# Reading a minibinder interface on a Streptomyces NYN domain

The surface this binder covers is a patch of valine-rich strands flanked by helices and loops, with polar side chains around its edges. It belongs to an NYN domain-containing protein from Streptomyces, and the binder is a helical miniprotein of 79 residues. Structures and binding effects here are all computed, and none is measured.

Target sequence: MISPPRDEPPALEAHEEEEAENAGPPTLVVDGRGIMTAGRTAASPRAPSMRLLGSALTAIRRKYPDHHVVTVIGTDTVDAVEYDEQHLVDRAIEEGHIVTVPSSSPQAALNVAQQLDATVVSMDNMLRFRAPHPWVGEQGRFIKLARVERDWVFV

Starting binder: DEEFEREMREARELKTVMLKLMALFGPSMTLEDVKRTAREQGFIGLRRIEALRSPEELREFLRRVEEEYRRMLRERARR

Predicted complex (target, then binder):
Amino acid sequence: MISPPRDEPPALEAHEEEEAENAGPPTLVVDGRGIMTAGRTAASPRAPSMRLLGSALTAIRRKYPDHHVVTVIGTDTVDAVEYDEQHLVDRAIEEGHIVTVPSSSPQAALNVAQQLDATVVSMDNMLRFRAPHPWVGEQGRFIKLARVERDWVFV
Amino acid sequence: DEEFEREMREARELKTVMLKLMALFGPSMTLEDVKRTAREQGFIGLRRIEALRSPEELREFLRRVEEEYRRMLRERARR
Repeated sequence: MISPPRDEPPALEAHEEEEAENAGPPTLVVDGRGIMTAGRTAASPRAPSMRLLGSALTAIRRKYPDHHVVTVIGTDTVDAVEYDEQHLVDRAIEEGHIVTVPSSSPQAALNVAQQLDATVVSMDNMLRFRAPHPWVGEQGRFIKLARVERDWVFV
Repeated sequence: DEEFEREMREARELKTVMLKLMALFGPSMTLEDVKRTAREQGFIGLRRIEALRSPEELREFLRRVEEEYRRMLRERARR
């Protein structure tokens, strides 16, 4: 009863400002396997490519400059990268741009995106995952990436 | 400078561990499954992971680790 009731009611505005300042940018979780193997066929098998991934990430960062990007790649995929690109794998891991996992890259990307409440970017349409992960079908939760000739296209 | 770079490496490694845990475990994973995997895989930060008491605490921990690493990256750029 001693405190005057006109004491600042800034809690609402302060909460909004504090949350905005502390929230950070939204996050994209990139499923790296399809990107690294884009263009592979049974007649033309090729090692997964870090340079191909790099070109896709450049396009993603250009399209979504305000997003934090996390790329998830299966260990089997990075282990199959050719020797002359292994230093790119090591650097990307060391700099925190990619994370490797012993599981399937599409499933791993969905798990990370669900935990972070983030959007998934993938060349996989994820149809087989939509029943167990219905949030993938919600607006803004999934971005389909495609490769047309040498260009990366967001569908 | 050397101590700061060591702290940066440790923060990055912890971030990587947390992302690996998120990637391995879907929404149906129990906290004990997470802890068991961390023990079996030898993940760093095991003591902090063992101290978690709920899935909500795990989610908050993961978010804070990411925020801390981003803050350290900004600090590095200023140095």

Each trial makes one mutation in the current lead, the best design so far, beginning with the starting binder.

## Trial 1: L24S

Leu24, on the binder's first helix, rests against the target's Pro102. Does L24S raise predicted binding?

It doesn't; predicted binding is about flat, and the lead stays. Serine makes no steady contact, while binder Gly26 gains a backbone hydrogen bond to target Gln115. Either the proline contact matters little or the new bond offsets its loss.

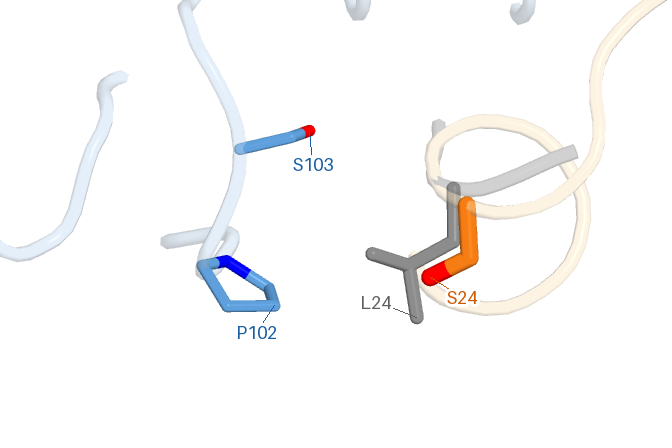
L24S near target Pro102 and Ser103, with the old side chain gray, the new one orange and target residues blue. Throughout, dashed lines are the polar contacts of just the one model drawn; some don't hold up in repeat predictions, and the text doesn't count them.

## Trial 2: G26A

Gly26, in the loop after the binder's first helix, grazes target Asn111 and Gln115. Does G26A weaken or strengthen the modelled grip?

It weakens it, and the binder can no longer be placed reliably. The loop may need a backbone shape that favors glycine, or lack room for even a methyl group.

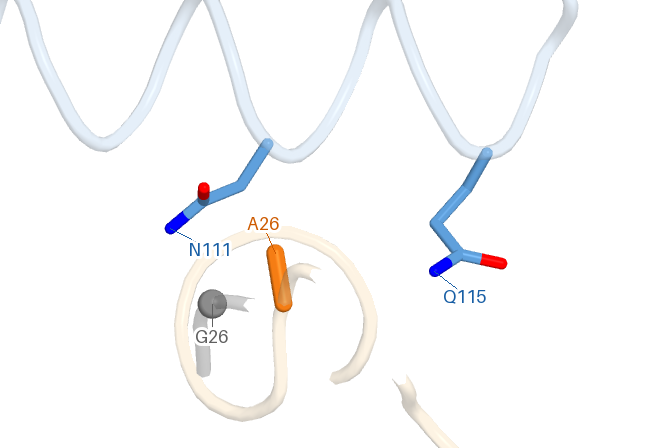
G26A with target Asn111 and Gln115.

## Trial 3: G26N

G26N puts a polar amide at the same glycine, beside target Asn111 and Gln115. Is a colleague right to expect poorer binding?

Yes, the prediction agrees, and the placement is again uncertain. Asparagine can often adopt glycine-like backbone angles, so crowding may be part of the problem.

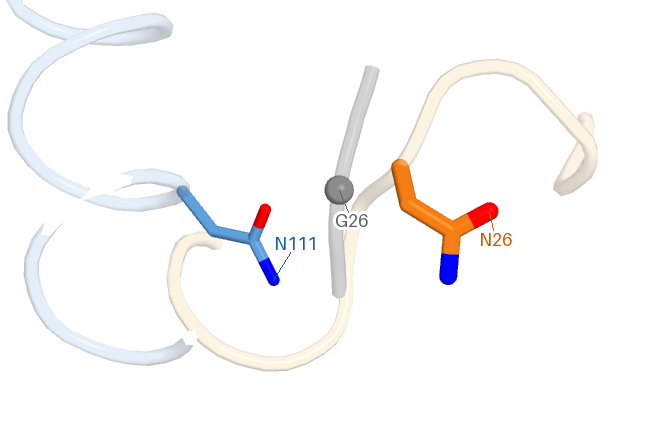
G26N with target Asn111.

## Trial 4: A23T

Ala23, on the binder's first helix, nestles against target Val101 and Ala108, and its backbone hydrogen-bonds to Asn111. Does A23T retain, exceed or fall short of the lead's predicted binding?

It falls short, with no dependable binding arrangement. Branched threonine probably needs more room than this nonpolar niche offers.

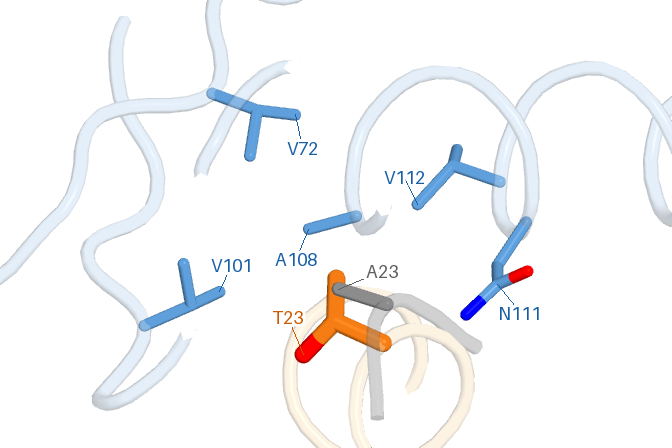
A23T among target Val72, Val101, Ala108, Asn111 and Val112.

## Trial 5: L24Y

L24Y swaps the binder leucine touching target Pro102 for an aromatic residue. What does it do to computed binding?

It leaves it essentially unchanged. Tyrosine also lies against Pro102, as aromatic rings often do with proline, but earns no promotion. With serine equally acceptable, this position seems permissive.

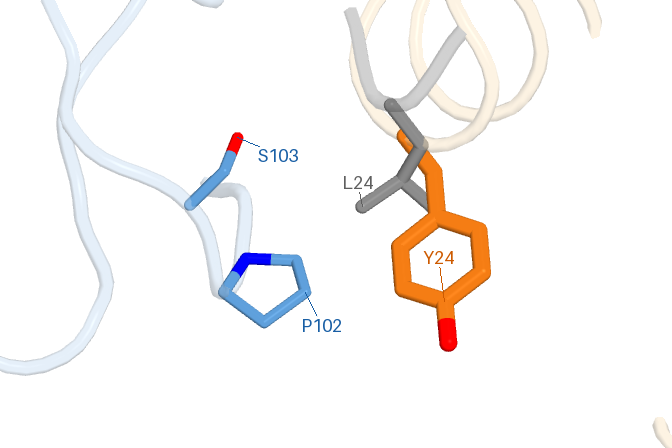
L24Y with target Pro102 and Ser103.

## Trial 6: L19E

Leu19, on the binder's first helix, contacts Val70 and Val99 on the target's strands. Should we expect L19E to improve the binder?

No, a decline is predicted, and the model finds no convincing placement. Burying a carboxylate against valines would likely strip away its water without supplying a polar partner.

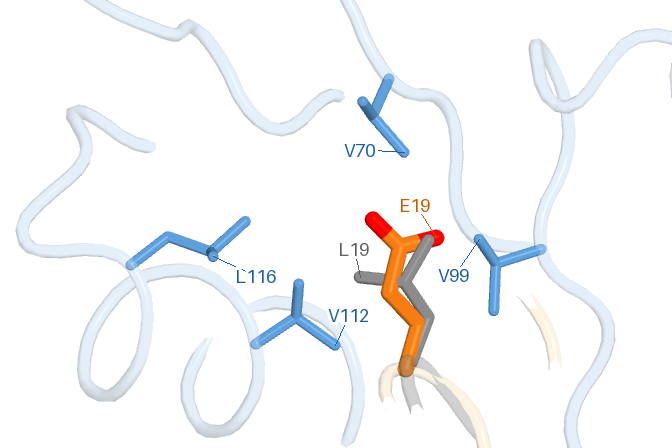
L19E among target Val70, Val99, Val112 and Leu116.

## Trial 7: A23F

A23F brings a large hydrophobic ring to the binder alanine that meets target Val101 and Ala108. Does it raise predicted binding?

It doesn't; it lowers it and leaves the docking uncertain. Since polar threonine and nonpolar phenylalanine both fare worse, size is the likely limit.

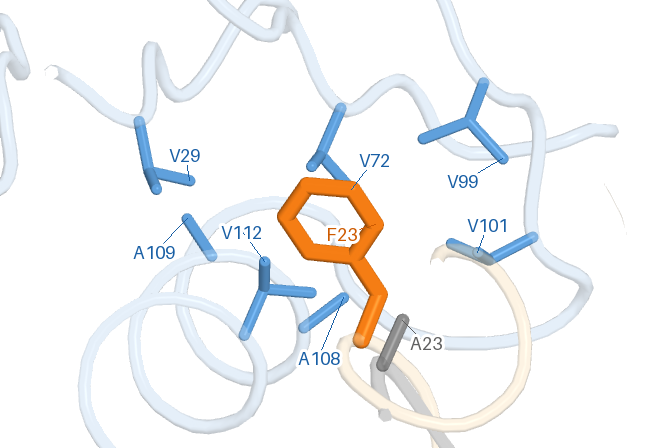
A23F laid onto the earlier design's pose, with nearby target residues including Val101, Ala108 and Val112.

## Trial 8: E66M

Glu66, on the binder's fourth helix, hydrogen-bonds to target His68. Does E66M tighten or loosen the modelled grip?

It tightens it greatly, and this variant becomes the current lead. Methionine gives up the hydrogen bond and settles against target Leu116, while binder Gly26 gains a backbone bond to Gln115. That bond also appears with L24S without a net benefit, so replacing a charge with hydrophobic contact is the likelier explanation.

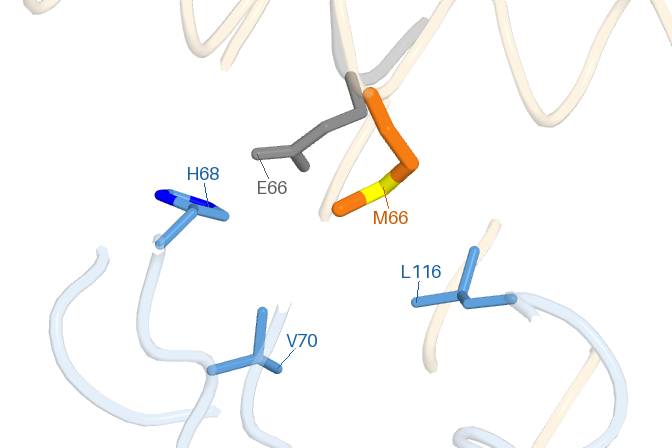
E66M with target His68, Val70 and Leu116.

## Trial 9: F25A

Phe25, at the end of the binder's first helix, has no steady target contact. A colleague expects F25A to bind more poorly than the lead; does the prediction agree?

Yes, by a wide margin. Alanine makes no steady contact either. Binder Pro27 reaches target His133, but the Gly26–Gln115 bond and Met66–Leu116 contact disappear. The ring may support the binder's own fold, holding those residues in position.

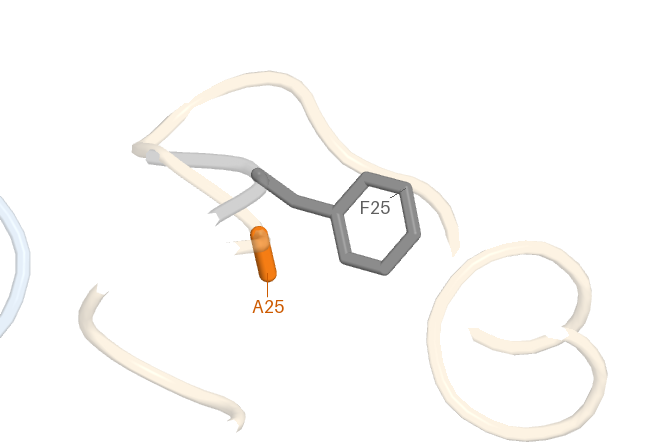
F25A, with no target residue close enough to be drawn.

## Trial 10: R59V

Arg59, on the binder's fourth helix, also lacks a steady target contact. Does R59V match, beat or trail the lead in predicted binding?

It trails. Valine only brushes target Gln115 and Leu116, and the binder shifts. Its Leu62 and Arg63 engage Leu116, and Met66 moves from Leu116 to His68, while Ala23 loses Val101 and Tyr69 loses His68. The new contacts apparently fail to repay the old.

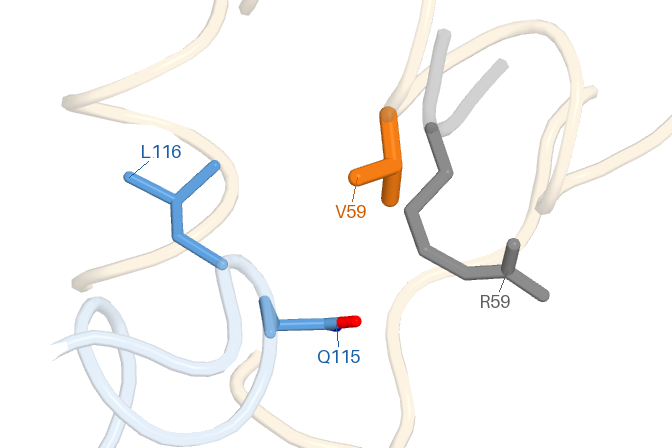
R59V with target Gln115 and Leu116, the old binder laid onto the new pose.

## Trial 11: Y69V

In the current lead, Tyr69 on the fourth helix leans against target His68. How does Y69V affect computed binding?

It impairs it severely. Valine holds no steady contact. Binder Arg59, Leu62 and Met66 pick up target Gln115, Leu116 and His68, respectively, but Arg12 loses Gly96 and Ala23 loses Val101 and Ala108. The tyrosine probably helps seat the whole binder.

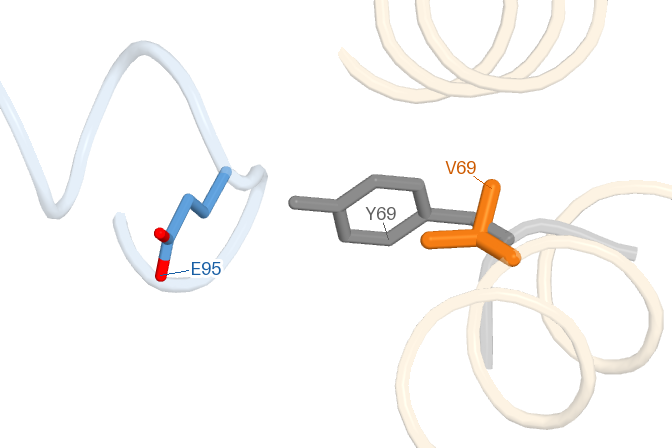
Y69V with target Glu95, the old binder laid onto the new pose.

## Trial 12: G26M

The backbone of binder Gly26 now hydrogen-bonds to target Gln115. Would we expect an improvement from G26M?

No, a steep decline is predicted, with no trustworthy placement. Small, polar and long hydrophobic replacements all fare worse, suggesting that this loop needs no side chain here at all.

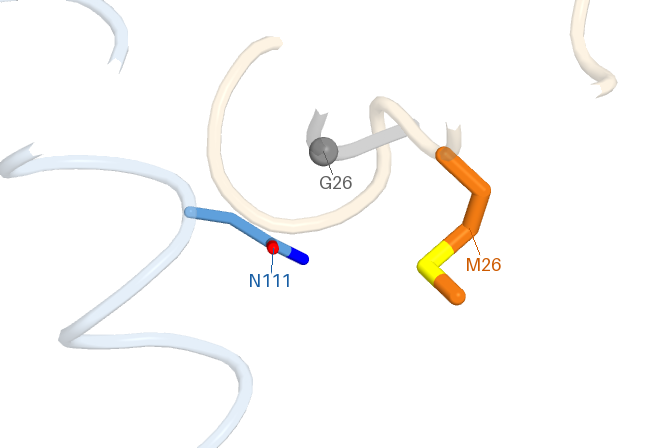
G26M with target Asn111.

## Trial 13: M66F

Binder Met66 lies against target Leu116. Does M66F, a change to a rigid ring, increase predicted binding?

It doesn't; it reduces it. Phenylalanine still touches Leu116, so the contacts do not explain the drop. Flexible methionine may simply fit better.

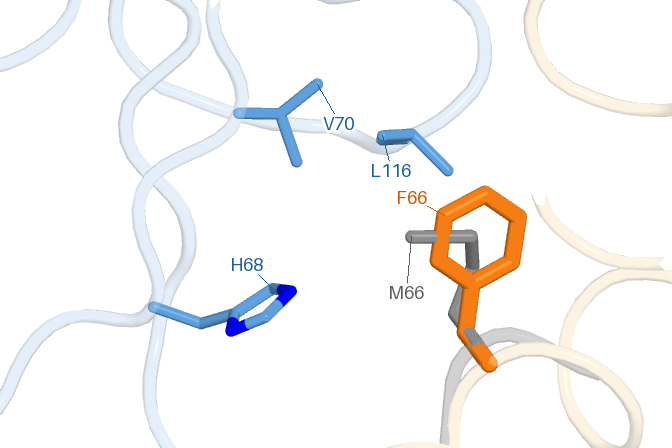
M66F with target His68, Val70 and Leu116.

## Trial 14: R12G

Arg12, on the binder's first helix, hydrogen-bonds to the backbone of target Glu94 and contacts Glu95 and Gly96. Is the modelled hold stronger or weaker with R12G?

It is much weaker. Glycine keeps none of these contacts. Arginine's reach and positive charge probably suit this acidic edge, and glycine may also destabilize the helix.

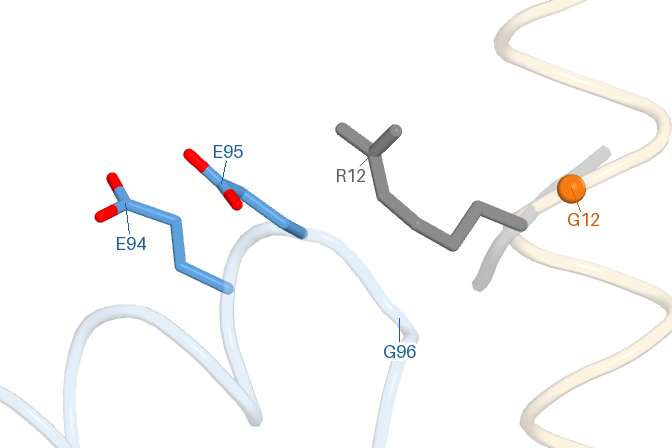
R12G with target Glu94, Glu95 and Gly96.

## Trial 15: K15A

Lys15, on the binder's first helix, hydrogen-bonds to the backbone of target Gly96 in the lead. Is a colleague right that K15A should bind more poorly?

No, it is predicted to bind more strongly, and it becomes the current lead, keeping E66M. Alanine has no steady contact; binder Leu73 gains target His68, and Arg70 stops resting against target Pro25. The cause is unclear, though helix-favoring alanine may let the binder settle better.

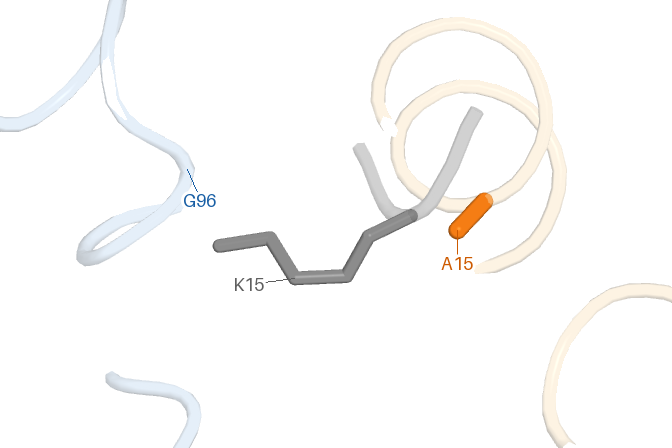
K15A with target Gly96.

## Trial 16: M22L

Met22, on the binder's first helix, contacts Val112, Gln115 and Leu116 on a target helix. Does M22L keep, surpass or fall below the lead's predicted binding?

It falls far below. Leucine touches the same residues, but the bond from binder Gly26 to Gln115 is lost. Its branched shape may disturb the fit near the loop.

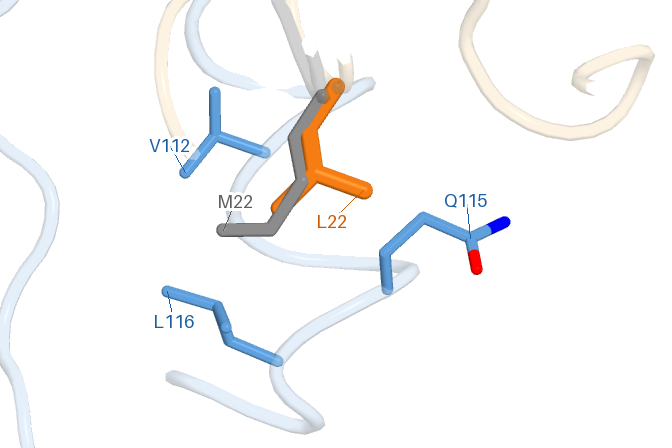
M22L with target Val112, Gln115 and Leu116.

## What this target wants from a binder

The best design carries E66M and K15A. Its predicted binding is far better than the starting binder's, and its interface is modelled with confidence.

Final binder: DEEFEREMREARELATVMLKLMALFGPSMTLEDVKRTAREQGFIGLRRIEALRSPEELREFLRRVMEEYRRMLRERARR

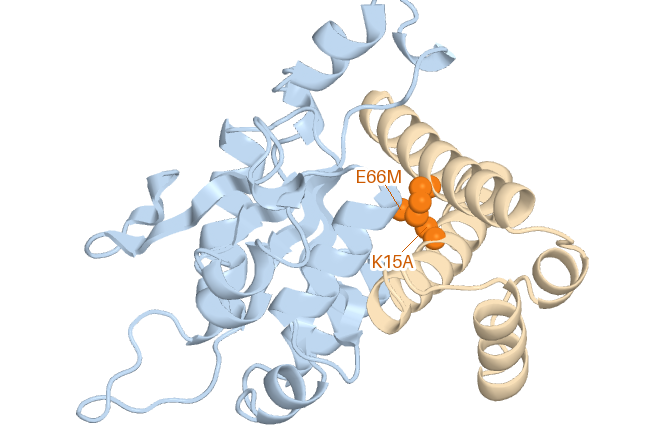
The final complex, target pale blue and binder pale orange, with side chains that differ from the start as orange spheres.

The predictions favor a closely fitted hydrophobic center: binder Leu19 against target Val70 and Val99, small Ala23 against Val101 and Ala108, and flexible methionines at 22 and 66 beside Leu116. Around it, they favor arginine at 12 for the target's acidic edge, tyrosine at 69 against His68, and glycine at 26, whose backbone bonds to Gln115.

Binder position 24 tolerates variety, and alanine is preferred to lysine at 15. Phe25 and Arg59 appear worth keeping despite having no steady target contact. The predictions argue against negative charge at 19 or 66, added bulk at 23 or 26, and the assumption that another hydrophobic residue can stand in for either interface methionine.